A helical minibinder against WSC domain-containing protein 2

A surface that mixes aromatic rings with acidic and basic side chains poses a double problem: a binder must cover the nonpolar faces while leaving each polar group either a partner or access to water. WSC domain-containing protein 2, from Holothuria leucospilota, presents such a surface.

The target sequence, which may be one domain of the protein: MPAGSRPLLLLLSFPGSGNTWVRYLIERSTGIYSGSFYHDVGTGNDDSSVWRKSNPCSKTTLVVKSHGWENFDRVKSGGETCKVEGAILIIRNPYGAILAEFNRVKKGKTGTASASQFLTDEWKHFAERHSASWLKTNEKGMKIHNKLVVFYEDLVANTEYELRRMLDFLQVAHNEKRIACLMRDTVGKYKREHKELEINPYSAEINRTIDAKIRAFRESLQSNSNVELPPYESKNPS

The starting design, an 80-residue minibinder: MYDFDDDDFEKFGLDGEDNPFTQEDFWDFIFQAERMGADLRQYLRARGLSEATIERIIREFYERAMAEFLRRVAERRARQ

All structures and outcomes here are computed, and none is measured in an experiment. Each design is made from, and compared with, the best one so far, called the working design. At the outset this is the starting design, which cannot be placed on the target with confidence.

R35M likely makes the binder a looser one than the working design. A charged side chain in the binder's second helix becomes a neutral, flexible one. Neither version settles into a reliable pose, so contacts cannot explain the loss, and the edit is dropped.

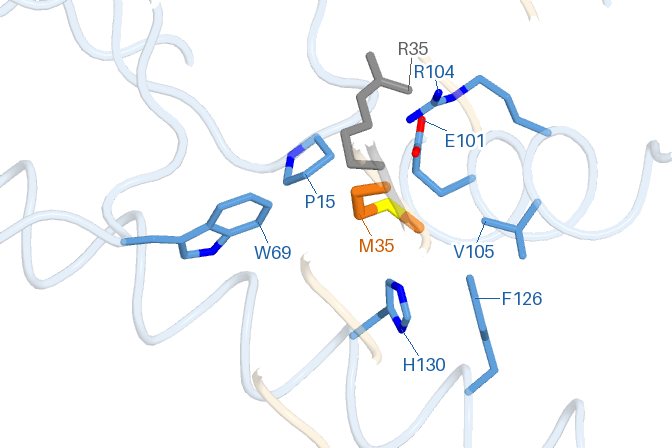
R35M near target Trp69, Glu101 and Arg104, with the old side chain in gray, the new one in orange and target residues in blue. Dashes in these pictures mark polar contacts in a single prediction; the text follows the consensus of the predictions, so the two can differ.

Carrying E24W/A38L, the binder is impaired in predicted binding. Both edits add nonpolar bulk to the second helix, but its placement stays uncertain and offers no explanation. Neither is kept.

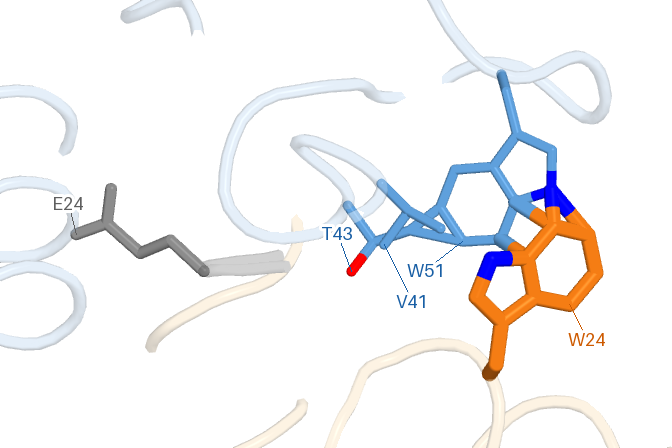
E24W with target Val41, Thr43 and Trp51, the old binder laid onto the new pose.

M1D/E34D makes modelled binding weaker. The binder gains a carboxylate at its amino terminus and has another shortened in the second helix. Again there is no dependable interface to interpret, and the starting design stands.

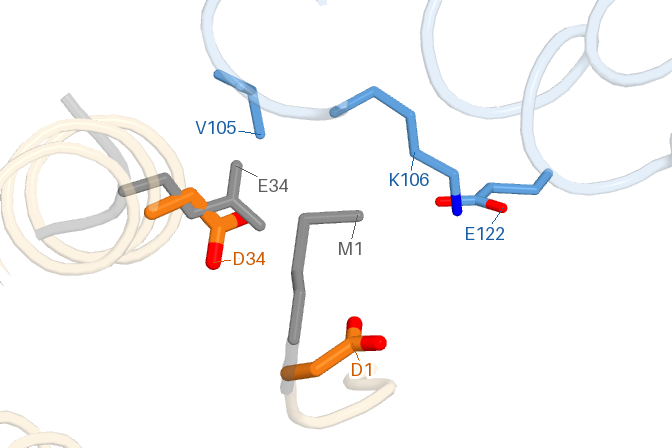
E34D and M1D with target Val105, Lys106 and Glu122.

Applied to the working design, F31A favors predicted binding. A defined pose appears, with Ala31 of the binder's second helix resting against target His130. The phenyl ring was plausibly too large to let the helix approach, whereas a methyl group fits. The edit is carried forward.

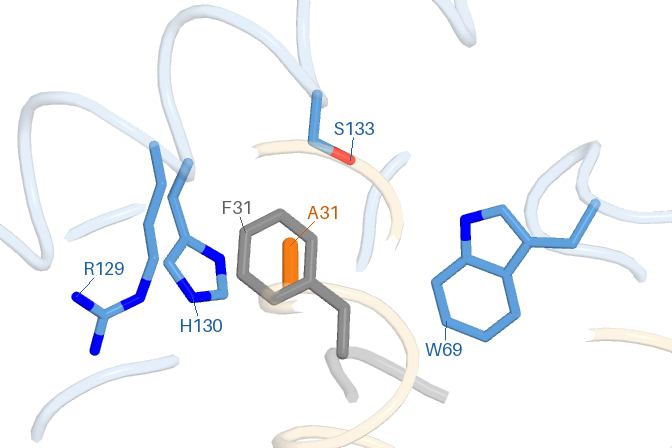
F31A with target Trp69, Arg129, His130 and Ser133.

The binder is next modified through A31S/A38D/E55Q, and its predicted affinity falls sharply. Binder Ala31 and Ala38 had lain against target His130 and Val105, while Glu55, in the third helix, had no lasting contact. The pose is now lost, perhaps because polar groups suit those small nonpolar contacts poorly. The edits are discarded.

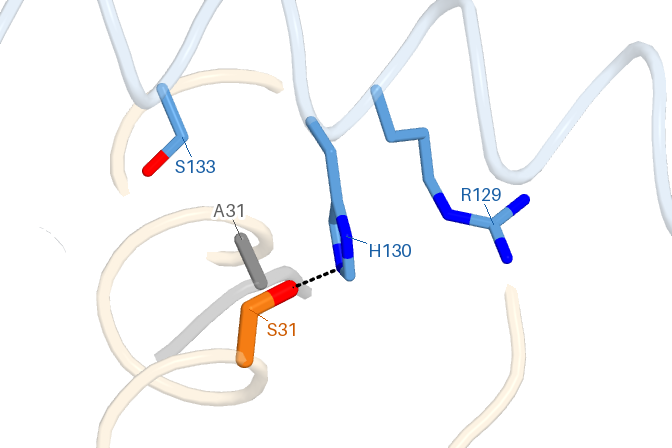
A31S with target Arg129, His130 and Ser133.

Taken on its own, D39E appears to disfavor computed binding strongly. Binder Asp39 had formed a salt bridge with target Arg104 and touched Trp51, close to the like charge of target Asp40. One extra methylene leaves no reliable pose, suggesting that a carboxylate here must be placed precisely between attraction and repulsion. Asp39 stays.

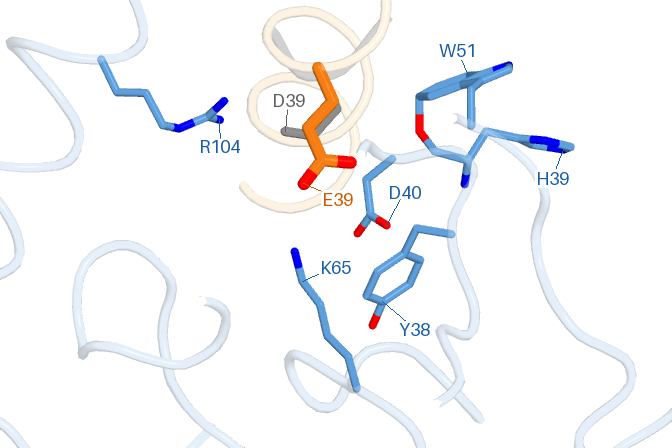
D39E laid onto the earlier pose, with target Asp40, Trp51 and Arg104.

D5F/W27N/L40T is predicted to make a far looser binder. In the working design, binder Trp27 lies against target Arg129 and binder Leu40 against target Trp51, while the binder's loop residue Asp5 has no steady partner. Shrinking two nonpolar contacts may be why the pose dissolves, though no single edit can be blamed. None is kept.

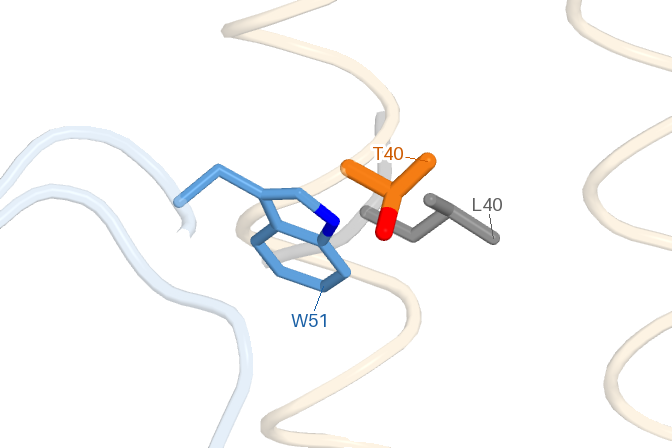
L40T laid onto the earlier pose, beside target Trp51.

Carrying D8E/D28F/I30A, the binder is improved in modelled binding. Binder Asp28 had hydrogen-bonded to target Ser133 and touched Lys136; Phe28 gives up that bond but spreads over Gly68, Trp69, Ser133 and Lys136. In the binder's first helix, position 8 trades a hydrogen bond to target His39 for a salt bridge with Lys53. Binder Ala30 only grazes target Arg129, which isoleucine had covered. The gains seem to outweigh the lost packing, and all three edits enter the working design.

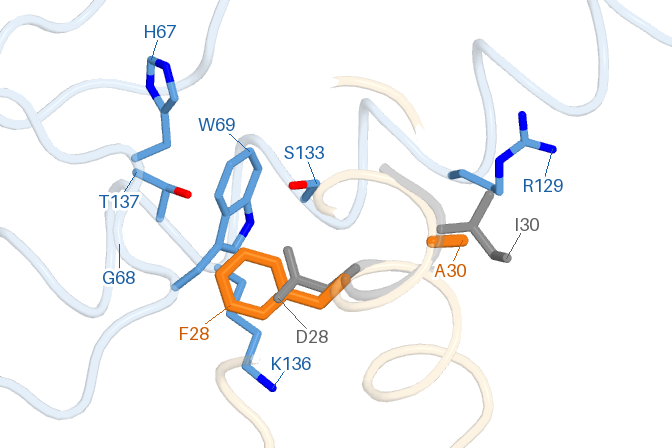
D28F and I30A with target Gly68, Trp69, Arg129, Ser133 and Lys136.

E24Y/W27N/F28D makes predicted binding much weaker. The binder gives up the salt bridge from its Glu24 to target Lys213, the indole lying across target Glu128, Arg129 and Ala132, and the newly acquired phenyl ring. No dependable pose survives. Any of these losses could contribute, and the design is set aside.

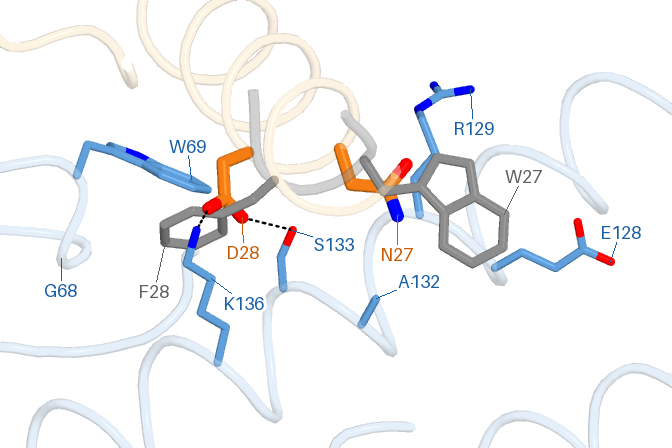
F28D and W27N with target Trp69, Glu128, Arg129, Ala132 and Lys136.

Applied to the working design, A30I/R35Y greatly favors computed binding. Binder Arg35 had paired with target Glu101, but at the price of sitting near the positive charges of Lys65 and Arg104. In a shifted pose, Tyr35 nestles among target Pro15, Tyr38, His67, Trp69 and Arg104, hydrogen-bonds to Lys65 and His67, and makes a backbone hydrogen bond with Arg104. A neutral ring with a polar tip plausibly suits this aromatic, partly basic pocket better than a cation does. Meanwhile binder Ile30 regains its contact with target Arg129, and binder Phe28 adds a backbone hydrogen bond with target Trp69. The credit cannot be divided, and both edits are carried forward.

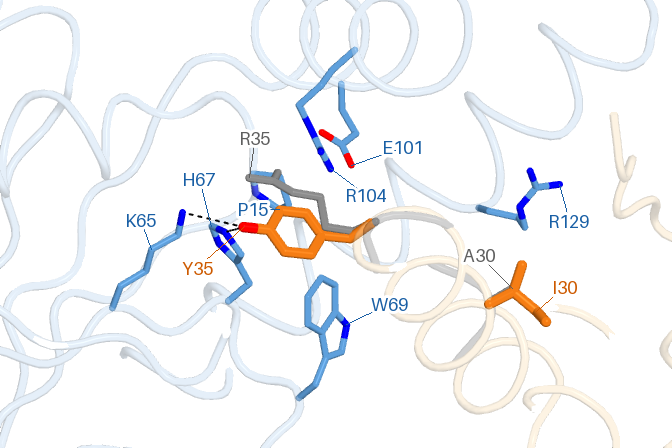
R35Y and A30I with target Pro15, Lys65, His67, Trp69, Arg104 and Arg129.

The binder is then modified through F4I/D25E/A31L, and its expected affinity falls steeply. Its loop position 4 loses a backbone hydrogen bond with target Arg129, and position 25 loses its salt bridge with target Lys136. Binder Leu31 touches target Trp69, Arg129 and His130, yet the pose moves, breaking hydrogen bonds from binder Phe28 and Glu34. Leucine may wedge the helix out of place, although it is not tested alone. The edits are dropped.

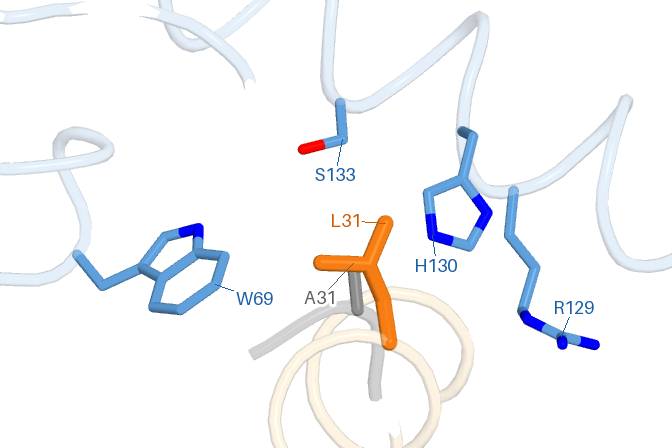
A31L with target Trp69, Arg129, His130 and Ser133.

Taken as a set, E8D/R47Q/R59E appears neutral for predicted binding. By now binder positions 8 and 59 have no steady partners, and Arg47 merely brushes target Asp46, so there seems little to lose. A shift brings binder Asp39 into hydrogen bonds with target His39 without net benefit, and the working design stands.

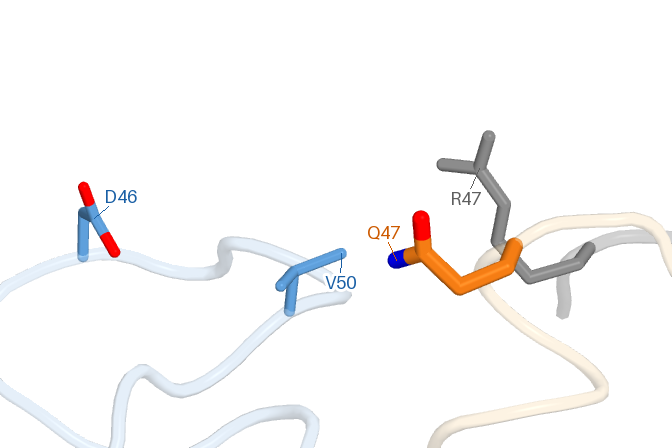
R47Q with target Asp46 and Val50.

I30Y/Y35F/Q42D is expected to make the binder far looser, and its placement becomes uncertain. Binder position 35 loses the hydroxyl suited to bonding with target Lys65 and His67. At the same time, a bulkier ring replaces the isoleucine on target Arg129, and a charge replaces the glutamine on target Val41. The hydroxyl is a tempting explanation but an unproven one. None of the edits is retained.

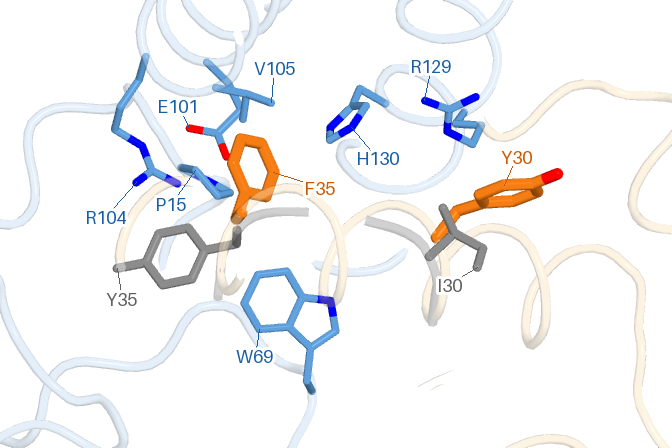
Y35F and I30Y laid onto the earlier pose, with target Pro15, Trp69, Arg104 and Arg129.

Carrying Q32F/D39N, the binder is essentially unchanged in computed binding. Binder Phe32 leans on target Trp69 as glutamine did. Where Asp39 made only glancing contacts, binder Asn39 touches target Asp40 and hydrogen-bonds to Arg104 and the backbone of His39. The added contacts of this shifted pose bring no clear gain, and the edits are not adopted.

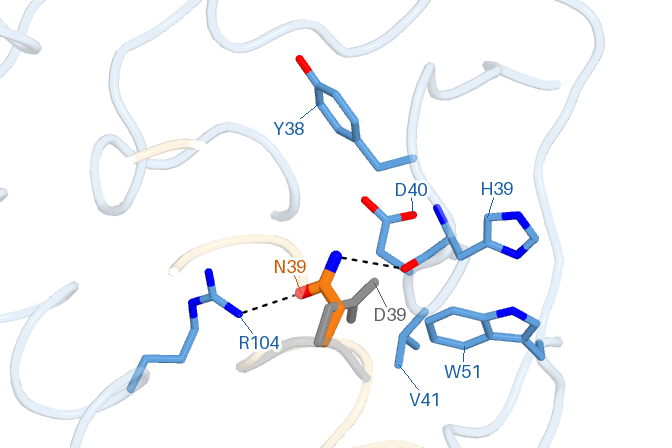
D39N with target His39, Asp40, Val41 and Arg104.

F28D/D39N makes predicted binding little different. As the pose adjusts, binder Asp28 hydrogen-bonds to target Trp69 and Ser133 and stays against Lys136, while binder Asn39 bonds to target Arg104. Polar contacts apparently can stand in for the phenyl ring, at least with Tyr35 and Asn39 present in the binder. The working design keeps Phe28 and Asp39.

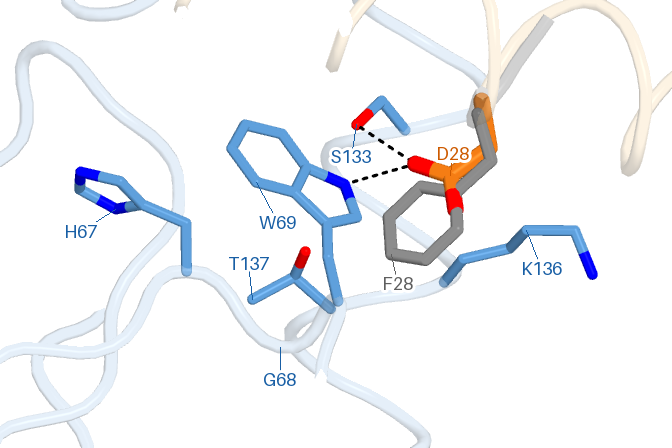
F28D with target Gly68, Trp69, Ser133 and Lys136.

Applied alone to the working design, R47Q is neutral for modelled binding. The binder loses a faint contact with target Asp46, and its Tyr43 comes to rest on target Val41. This end of the second helix seems peripheral, and Arg47 stays.

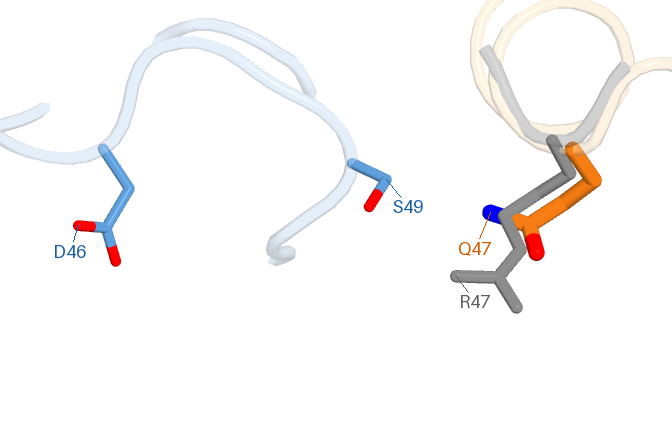
R47Q with target Asp46 and Ser49.

With R41A, the binder's predicted affinity holds steady. Binder Arg41 had only skimmed target Val105, which probably explains why it can be spared. Binder Asp39 gains hydrogen bonds to the backbone of target Asp40 and Gly42, again without evident advantage, and the edit is not kept.

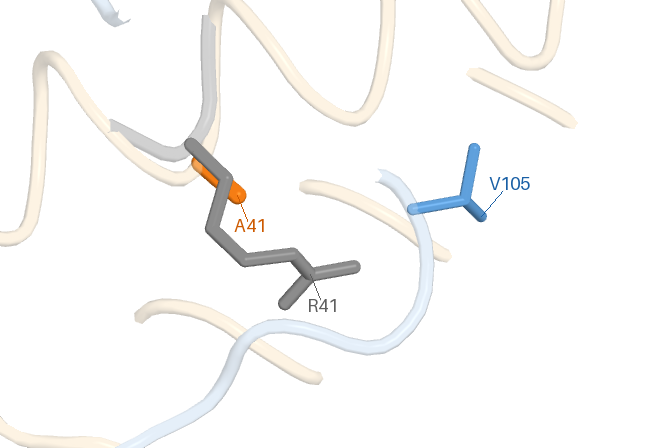
R41A beside target Val105.

Taken as a pair, F4I/A31P appears to disfavor computed binding. Binder Pro31 contacts target Arg129, His130 and Ser133, but the pose shifts, and binder positions 4 and 28 lose their backbone hydrogen bonds with target Arg129 and Trp69. Proline may distort the helix, or the loss of Phe4 may be responsible. Both edits are dropped.

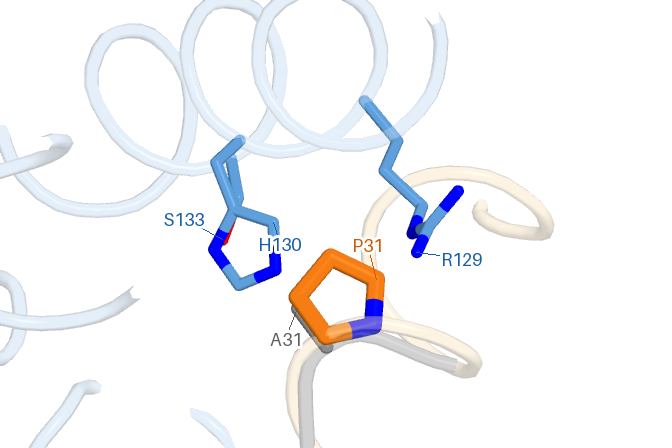
A31P with target Arg129, His130 and Ser133.

The best design overall is therefore the one reached with A30I/R35Y. It differs from the start by D8E/D28F/F31A/R35Y, has a confidently modelled interface, and is predicted to bind far better.

Its sequence: MYDFDDDEFEKFGLDGEDNPFTQEDFWFFIAQAEYMGADLRQYLRARGLSEATIERIIREFYERAMAEFLRRVAERRARQ

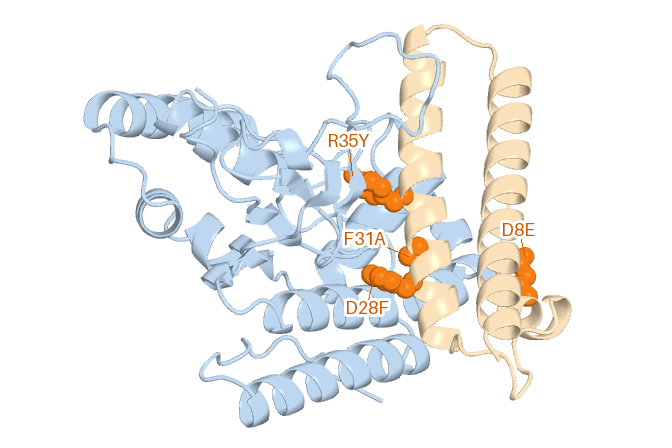
The whole final complex, with the target pale blue, the binder pale orange and side chains that differ from the start as orange spheres.

The predictions favor a binder that engages this target mainly through its second helix. They favor tyrosine at binder position 35, offering both a ring and a hydrogen-bonding tip to the pocket around target Lys65, His67 and Trp69. At binder position 31 they favor alanine, small and nonpolar, opposite target His130; this is the only gain traced to a single edit. Binder Trp27 and Ile30 supply nonpolar surface along target Arg129, while binder Glu34 pairs with that arginine and bonds to target His130. Binder position 28 accepts phenylalanine or, alongside Asn39, a hydrogen-bonding aspartate, and positions 41 and 47 can do without their arginines.

The predictions argue against glutamate at binder position 39, at least in the earlier pose. With less certainty, because the edits come in groups, they also argue against replacing the binder's Phe4 or Trp27, enlarging Ala31, lengthening Asp25, putting a charge at Ala38 or removing the hydroxyl of Tyr35.